# Antibody replacements against a bacterial Fido domain-containing protein

The starting design was an antibody Fv, with heavy and light variable domains, set against a bacterial Fido domain-containing protein. All structures and effects on binding described here were computed, not measured. Residues are numbered sequentially along each chain.

Target sequence: MSPRFLSLAEVLEFHEDLLRSFGGKPGIRDLALLESAVVMPQSGSGQEYFHEFPFGMAAAYAYHIAQNHAFVDGNKRTALATALVFLEINGHPVLGGEAELEAATRRVASGKLDKDGFASILEKTYKLCKGGT

Starting design: VH: DVQLQESGPSLVKPSQTLSLTCSVTGDSITSQTASWIRKFPGNRLEYMGYVNVLGITFYNPSLKSRISITRDTSKNQYYLDLNSVTTEDTATYYCANTLRDYWGQGTLVTVSA VL: DIVLTQSPATLSVTPGNSVSLSCRASQSIYNYLHWYQQKSHESPRLLIKFASELASGIPSRFSGSGSGTDFTLSINSVETEDFGMYFCQQVYSLHKTFGGGTKLEIK

Predicted structure:
């Protein structure tokens, strides 16, 4: 159970692809805030992470990217995309519920939903939309 | 049950664009992912690219300059475009949701003058 | 790219015997390795996920082991329907790569 964390380079790639698909101005307003958001899910003490694998860690990506506003445009979409890619690469793909997850991401960005609340929504959506037989 | 089926030309001339369609039945592609994978003569597999439930794409770096993967949720289809093909692009092309192990049957595309 | 080297390229076996197929990665991929089977004129089928987890509907004679760079697919008591190609795939990178394959054929 060694989590595969997403790198800054990978998050930047998601952001570039999202801008190509949905529009928006490229650019990073604050690289230090972006780096902080990207490393937050793996933060911890000793051999213990502060965020629970996998949904707590996924929510930490989404929360910090959406809250930090480190990109010029596309912060909310990048936040959600990063969380979903993290879950997918770690064997917990969320295959549905996009409208609900986008609404939840907007609530995170506006301060109406915390990390634990977003983690719970991710886990609930995963279980409702769980693929495979 | 979800089914995937590839369609498109079986013969493409060098320098042209290879265009394939993956038709999905049994569920909406808004709840699916798709990978394009090809098998060359000699049985070597190559991962070409991936589109996720949000429509975000990831491409094989060696193909990135000439590949495009798109989708149309209203038609429930994925598309592969591969520009500037050569005979080395001759392969059987699969669309797949590898997260659920759903595969199309594959379509052989031959690139020949 | 993460390179996966499969060996042997071809493995001949009499049904009822057991075999092991090797996959070696060019860097550590932890347990992020899948195994696929592809029979003639069929699409690939997932056998093993995350090095050792048996995929749904796959017979228990299939098993996987290994971590880091060295992985093994084992088939206990090979059956006639098991002949075909076997591929490993790393899923550690977003650019997923396949091994060159091992052909399992009747001796």
């Amino acid at each position: 159970m060694s989590p595969r964390f997403l790198s800054l380079a990978e998050v930047l790639e998601f952001h570039e692809d999202l801008l190509r698909s949905f529009g928006g101005k490229p650019g990073i307003r604050d690289l230090a805030l972006l780096e902080s958001a990207v490393v937050m899910p793996q933060s911890g003490s000793g051999q213990e992470y502060f965020h629970e694998f996998p949904f707590g860690m996924a929510a930490a990506y989404a929360y910090h990217i959406a809250q930090n506003h480190a990109f010029v445009d596309g912060n909310k979409r990048t936040a959600l995309a990063t969380a979903l890619v993290f879950l997918e690469i770690n064997g917990h793909p969320v295959l549905g519920g996009e409208a609900e997850l986008e609404a939840a991401t907007r609530r995170v960005a506006s301060g109406k939903l915390d990390k634990d609340g977003f983690a719970s929504i991710l886990e609930k959506t995963y279980k409702l939309c769980k693929g495979g037989t | 049950d979800v089914q995937l089926q590839e369609s498109g030309p079986s013969l493409v001339k060098p320098s042209q664009t290879l265009s394939l369609t993956c038709s999905v039945t049994g569920d909406s592609i808004t709840s699916q992912t798709a990978s394009w994978i090809r098998k060359f003569p000699g049985n070597r597999l190559e991962y070409m690219g991936y589109v996720n439930v949000l429509g975000i794409t990831f491409y094989n770096p060696s193909l990135k300059s000439r590949i495009s993967i798109t989708r149309d949720t209203s038609k429930n289809q994925y598309y592969l475009d591969l520009n500037s093909v050569t005979t080395e692009d001759t392969a059987t092309y699969y669309c797949a949701n590898t997260l659920r192990d759903y595969w199309g049957q594959g379509t052989l595309v031959t690139v020949s003058a | 790219d993460i390179v996966l080297t499969q060996s042997p390229a071809t493995l001949s076996v009499t049904p009822g015997n057991s075999v092991s197929l090797s996959c070696r990665a060019s860097q550590s991929i932890y347990n992020y390795l899948h195994w696929y089977q592809q029979k003639s004129h069929e699409s690939p089928r997932l056998l093993i996920k995350f090095a050792s987890e048996l995929a749904s509907g796959i017979p228990s004679r299939f098993s996987g082991s290994g971590s880091g760079t060295d992985f093994t697919l084992s088939i206990n008591s090979v059956e006639t329907e098991d002949f075909g190609m076997y591929f490993c795939q790393q899923v550690y990178s977003l650019h997923k790569t396949f091994g060159g394959g091992t052909k399992l054929e009747i001796k």

Heavy-chain CDR-H2 lay across a largely hydrophobic helical surface that included target F14, L18, L80, A81, L84 and V85, while CDR-H3 reached target E88, P93 and L95. The light chain met the target's N-terminal segment and the turn around N90 and G91. In each round, replacements were made in the parent sequence, the best design up to that point, and compared with it.

## Round 1: light-chain Y30N

Light-chain Y30, in CDR-L1, had no steady contact with the target. Predicted affinity following Y30N turned out higher, and the variant became the parent sequence.

N30 only grazed target S2, and light-chain Y32 lost its hydrogen bonds to the backbone of target S2 and R4. The contacts did not explain the gain.

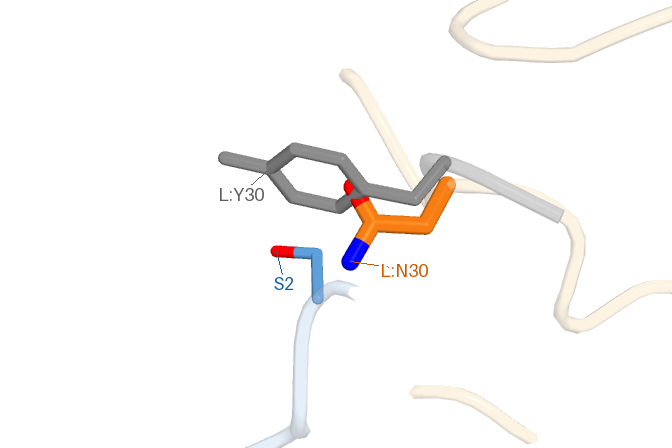
Light-chain Y30N with target S2; in close-ups, old side chains are gray, new ones orange and target residues blue. Only one of the repeated predictions is pictured each time, with dashes for its possible hydrogen bonds; the text follows the consensus of the predictions, so the two can differ.

## Round 2: heavy-chain Y50S, I56V, T57L and Y59M

In CDR-H2, Y50 hydrogen-bonded to and rested against target E88, and I56 contacted target L18 and A81. T57 brushed target D17 and S21, and Y59 brushed target R20. The predicted binding outlook was negative, and the parent sequence was retained.

S50 and M59 made no steady contact, and V56 and L57 made only marginal ones. Shorter side chains may have loosened the loop's fit, although no single replacement could be blamed.

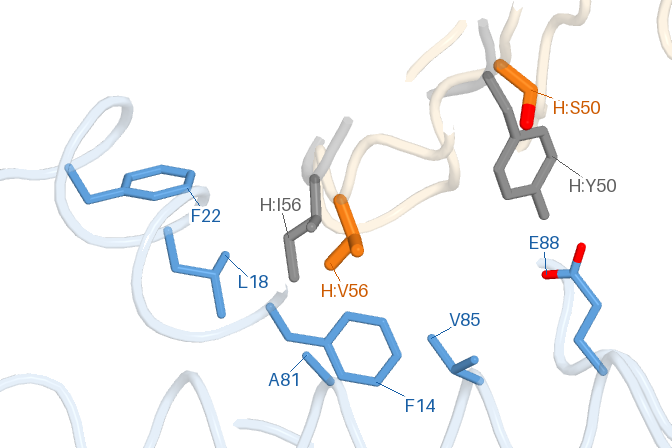
Heavy-chain I56V and Y50S with target F14, L18, A81, V85 and E88.

## Round 3: light-chain F50T

Light-chain F50, in CDR-L2, lay against target G91. F50T was predicted to be strongly unfavorable for binding and was discarded.

The variant had no reliable docked arrangement. Glycine leaves the backbone exposed to a flat ring, and a small, branched threonine probably could not cover the same surface.

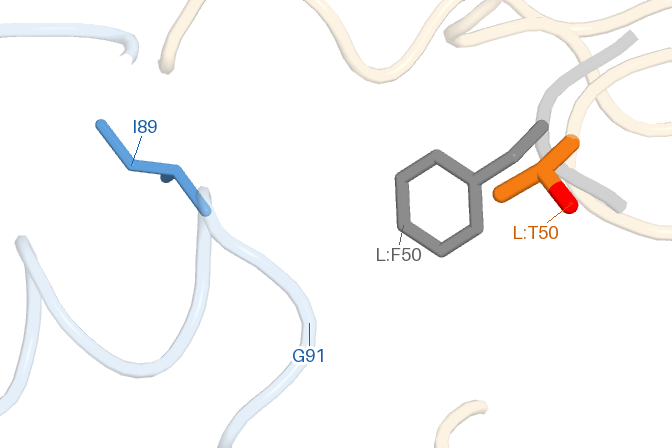
Light-chain F50T with target I89 and G91.

## Round 4: heavy-chain R100F

Heavy-chain R100, in CDR-H3, contacted target L95 and hydrogen-bonded to the backbone of target C129. With R100F in place, predicted binding fell, so the parent sequence stood.

F100 found no steady partner. Heavy-chain T98 moved onto target E88 and P93, while heavy-chain Y50 left E88 and light-chain K49 lost its hydrogen bond to the target T133 backbone. This shift suggested that arginine's long, polar-tipped side chain had helped position the antibody.

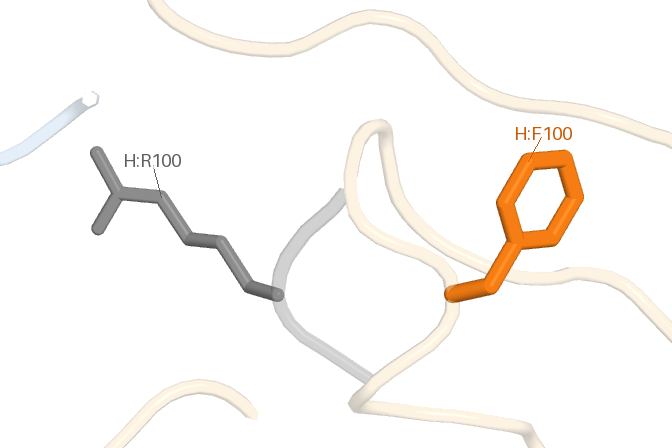
Heavy-chain R100F, with the old binder laid onto the new pose and no target residue near enough to draw.

## Round 5: heavy-chain L54F

Heavy-chain L54, in CDR-H2, sat against target L80, L84 and E98. Computed affinity following L54F turned out lower, and leucine was kept.

F54 retained target L84 and E98 but not L80, and the bond from light-chain K49 to target T133 was lost. The rigid ring apparently fitted less well in this version of the loop.

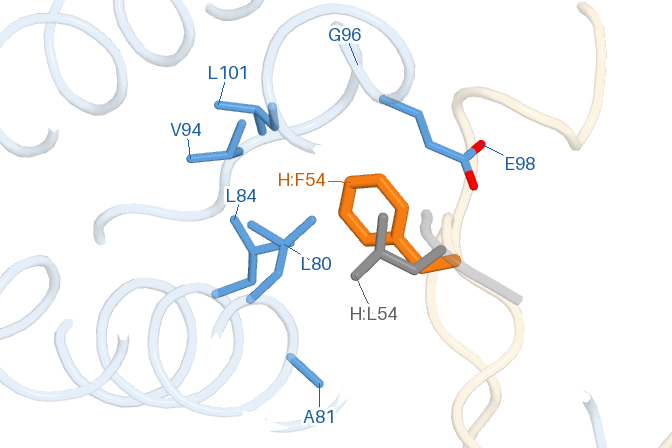
Heavy-chain L54F with target L80, A81, L84 and E98.

## Round 6: heavy-chain F58L and R100Q, light-chain K49N and S93V

Heavy-chain F58 covered target F14 and V85, and heavy-chain R100 engaged target L95 and C129. Light-chain framework residue K49 held target T133, while light-chain S93, in CDR-L3, skimmed target R4 and I89. The modelled binding outlook was strongly negative, and none of these was carried forward.

The complex could not be placed with confidence. Shortening both basic residues near the target's C-terminus may have contributed, but the four effects were not separable.

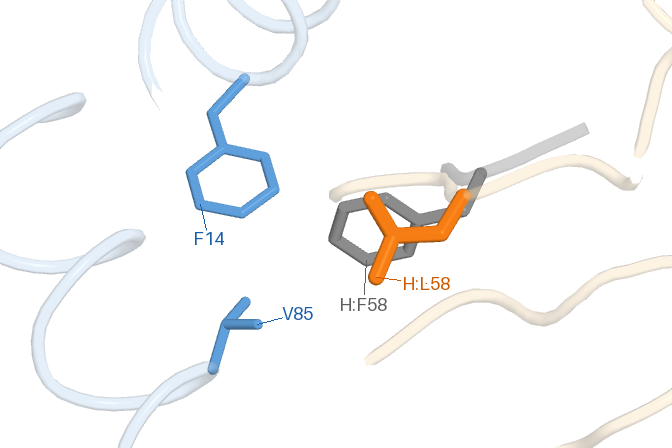
Heavy-chain F58L with target F14 and V85.

## Round 7: light-chain N31Q and Y32F

In CDR-L1, N31 had no steady contact, whereas Y32 leaned on target R4 and hydrogen-bonded to target N90. The pair was predicted to be favorable for binding and entered the parent sequence.

Q31 reached target M1 and hydrogen-bonded to the backbone of target S2. F32 gave up the N90 bond but contacted target M1 and R4, and light-chain F50 also met M1. Enclosing this methionine plausibly outweighed the lost hydroxyl, with the credit belonging to the pair.

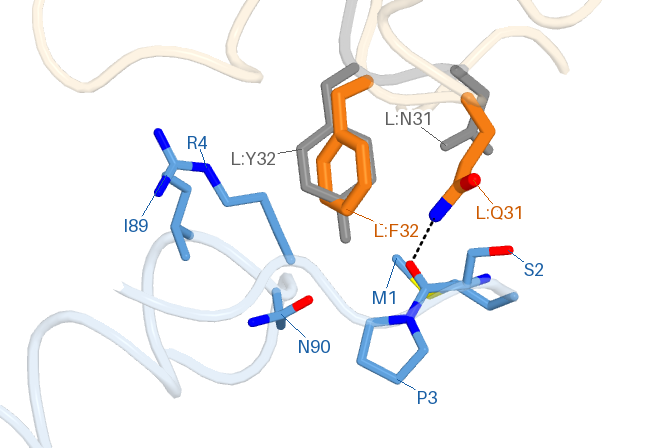
Light-chain Y32F and N31Q with target M1, S2, R4 and N90.

## Round 8: heavy-chain I56N, F58Y and L99F, light-chain Y92S

Heavy-chain I56 contacted target L18 and A81, F58 contacted target F14, and L99, in CDR-H3, contacted target E88 and P93. Light-chain Y92, in CDR-L3, lay along target R4 and bonded to it through its own backbone. With all four replacements in place, predicted binding fell sharply, and the set was dropped.

No dependable pose emerged. Polar groups on the hydrophobic surface, extra bulk in CDR-H3 and loss of the ring beside target R4 were all possible causes.

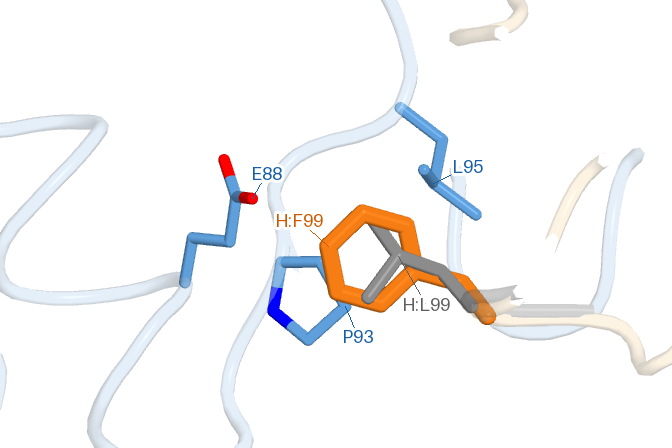
Heavy-chain L99F with target E88, P93 and L95.

## Round 9: heavy-chain T30I, N52H, V53Y and F58L

T30, in CDR-H1, had no steady contact. In CDR-H2, N52 grazed target V85 and E88, V53 contacted target L95, and F58 contacted target F14. Predicted affinity following these replacements turned out higher, and all four joined the parent sequence.

Y53 hydrogen-bonded to the backbone of target V94 and spanned target L95 and E98. I30, H52 and L58 touched the target only lightly. Heavy-chain I56 gained target F14, light-chain L94 gained target I89, and heavy-chain L54 left target E98. Tyrosine's reach and hydroxyl offered a plausible explanation, though it was not tested alone. F58L, also present in round 6, was evidently tolerable in this combination.

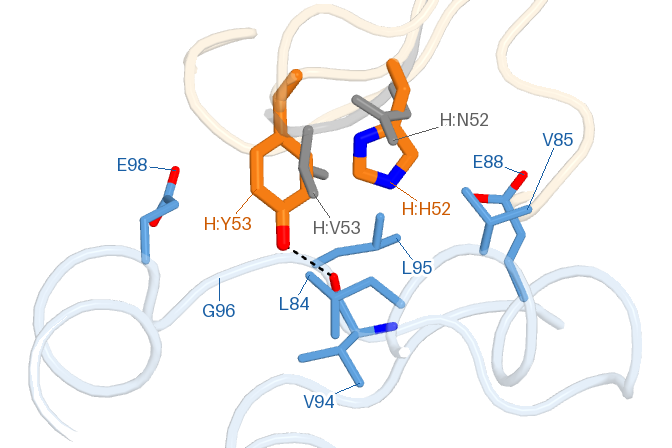
Heavy-chain V53Y and N52H with target E88, V94, L95 and E98.

## Round 10: light-chain S56F

Light-chain S56, in CDR-L2, lightly touched target T133. The computed binding outlook for S56F was roughly neutral, and the parent sequence was unchanged.

F56 settled against target T133, while heavy-chain Y53 lost target L95. Covering an exposed chain end probably offered little net benefit.

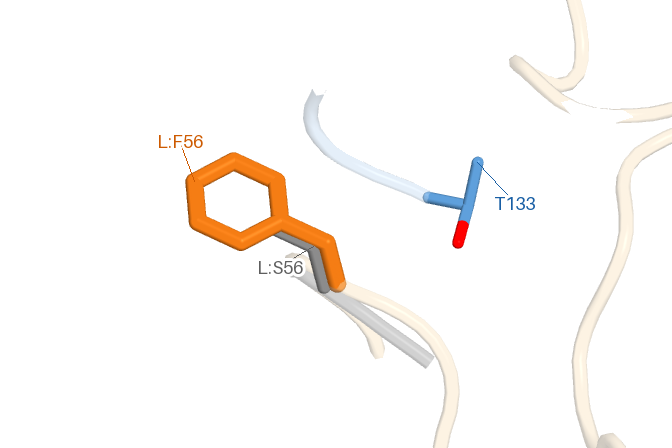
Light-chain S56F with target T133.

## Round 11: heavy-chain Y50I, G55K, I56V and L58Y

In CDR-H2, Y50 bonded to target E88, and G55 skirted target D17, L18, S21 and F22. I56 contacted target F14, L18 and A81, and L58 grazed target F14. The combination was predicted to be unfavorable for binding and was not kept.

K55 reached target S21 and F22, but V56 retained only target L18, I50 scarcely met target E88, and Y58 had no steady contact. Heavy-chain Y53 lost target V94 and L95, and heavy-chain T57 lost its backbone bond to target D17. The loop appeared less well seated overall.

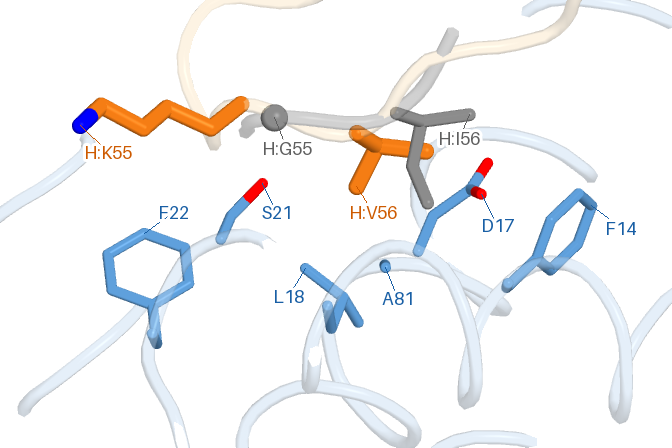
Heavy-chain I56V and G55K with target F14, L18, S21, F22 and A81.

## Round 12: heavy-chain Y50R and T57S

Y50 hydrogen-bonded to target E88, and T57 bonded to target D17 through both backbone and side chain. With Y50R and T57S in place, modelled binding fell, and the parent sequence was retained.

R50 formed a salt bridge with target E88, S57 kept only the backbone bond, and heavy-chain Y53 lost target L95. Charges shed water at a cost, which may explain why the new ion pair did not rescue the variant.

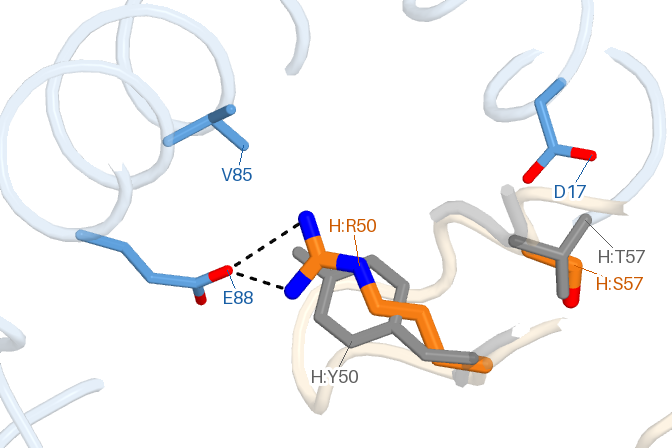
Heavy-chain Y50R and T57S with target D17, V85 and E88.

## Round 13: heavy-chain S31L and R100K

S31, in CDR-H1, hydrogen-bonded to target E98, and R100 rested on target L95. Predicted affinity following S31L and R100K turned out lower, so neither was adopted.

L31 exchanged the hydrogen bond for contact with target G96, K100 only brushed target L95, and heavy-chain L54 regained target E98. Either the missing hydroxyl or lysine's poorer coverage of L95 could have been responsible.

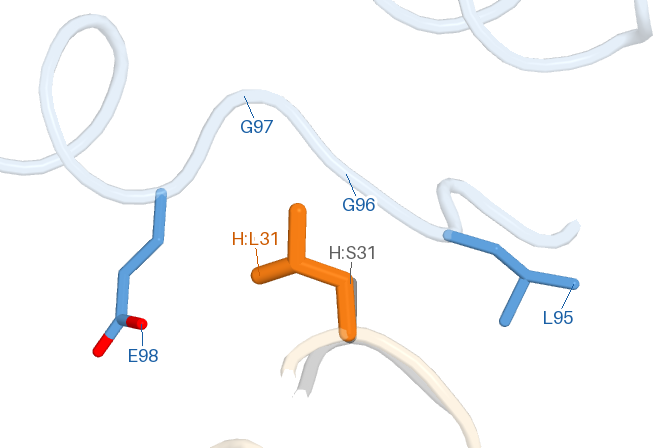
Heavy-chain S31L with target L95, G96 and E98.

## Round 14: heavy-chain T57K and L99I

T57 bonded to target D17. L99 contacted target E88 and L95 and made backbone hydrogen bonds with target G132 and T133. The predicted binding outlook was about neutral, and the parent sequence stood.

K57 preserved the backbone bond to target D17, and I99 contacted target E88, P93 and L95 without the bonds to the tail. Similar aliphatic packing seemed sufficient, and the lost bonds apparently mattered little.

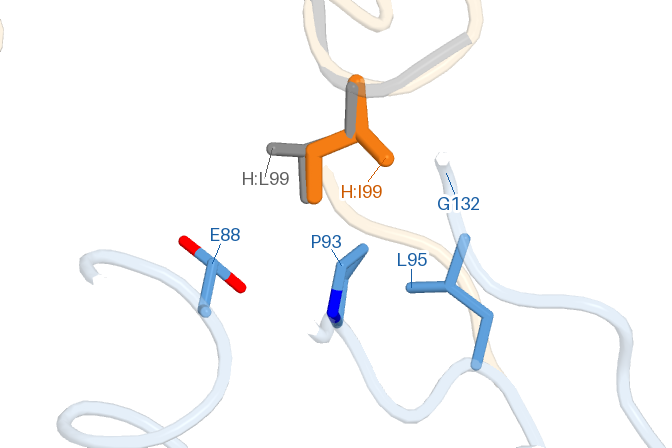
Heavy-chain L99I with target E88, P93, L95 and G132.

## Round 15: heavy-chain Y50A and light-chain S93M

Heavy-chain Y50 bonded to and lay against target E88, while light-chain S93 grazed target R4. The pair was computed to be approximately neutral for binding and was not carried forward.

A50 had no steady contact and M93 remained peripheral. Heavy-chain L54 lost target L80, and heavy-chain I56 lost target A81. The tyrosine therefore appeared dispensable here, so its removal alone was a doubtful explanation for rounds 2, 11 and 12.

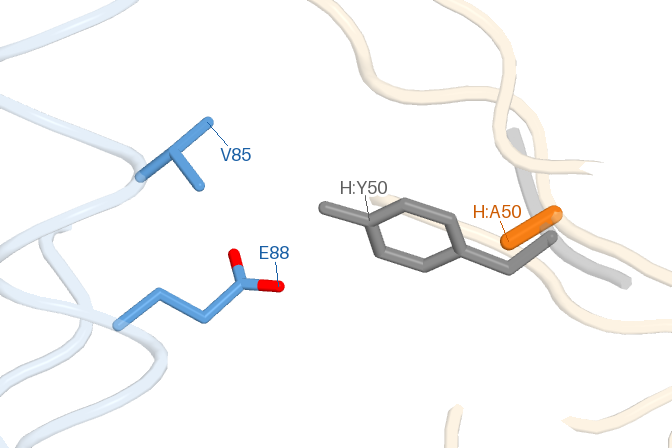
Heavy-chain Y50A with target V85 and E88.

## Round 16: heavy-chain L54F

In this parent sequence, L54 contacted target L80, A81 and L84. With L54F in place, predicted binding stayed about level, and leucine remained.

F54 contacted target A81, L84 and V85, and heavy-chain H52 took over the hydrogen bond to target E88 from heavy-chain Y50. The contrast with round 5 suggested that the altered neighboring residues accommodated the ring better.

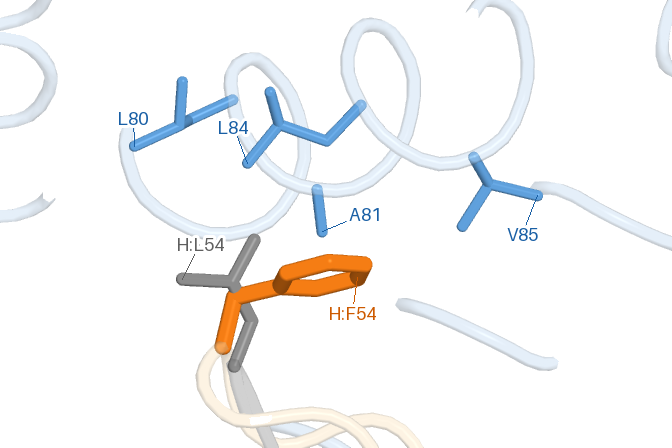
Heavy-chain L54F with target L80, A81, L84 and V85.

## The resulting design and the target's preferences

The best design came from round 9. It carried light-chain Y30N, N31Q and Y32F and heavy-chain T30I, N52H, V53Y and F58L. Its interface was modelled with confidence, and its predicted binding was far better than that of the starting design.

Final design: VH: DVQLQESGPSLVKPSQTLSLTCSVTGDSIISQTASWIRKFPGNRLEYMGYVHYLGITLYNPSLKSRISITRDTSKNQYYLDLNSVTTEDTATYYCANTLRDYWGQGTLVTVSA VL: DIVLTQSPATLSVTPGNSVSLSCRASQSINQFLHWYQQKSHESPRLLIKFASELASGIPSRFSGSGSGTDFTLSINSVETEDFGMYFCQQVYSLHKTFGGGTKLEIK

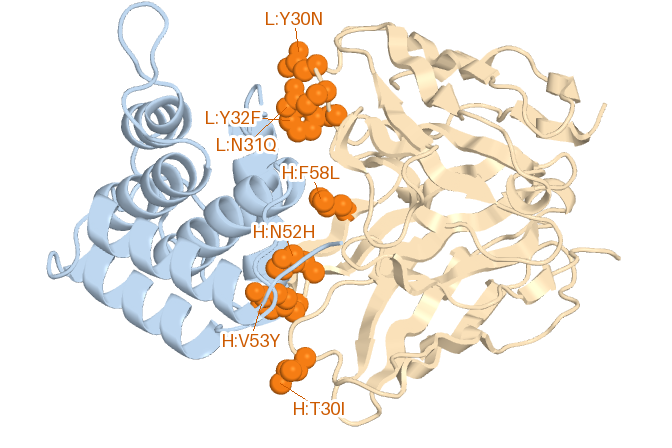
The whole final complex, with the target pale blue, the binder pale orange and side chains that differ from the start as orange spheres.

The predictions favored aliphatic side chains on the target's hydrophobic helices: heavy-chain L54 and I56 over target F14, L18, L80, A81 and L84, with light-chain L94 beside target F14 and I89. Around target V94, L95 and E98, they favored designs with tyrosine at heavy-chain 53, serine at 31, leucine or isoleucine at 99 and arginine at 100. At the target's N-terminus and G91, the preferred light chain had N30 and Q31 alongside aromatic F32, F50 and Y92.

The clearest replacements to avoid, because each was tested alone, were light-chain F50T and heavy-chain R100F. Heavy-chain L54F was neutral at best, and every set that replaced heavy-chain I56 fared worse. Neither a salt bridge to target E88 nor added bulk against target T133 came with a predicted gain.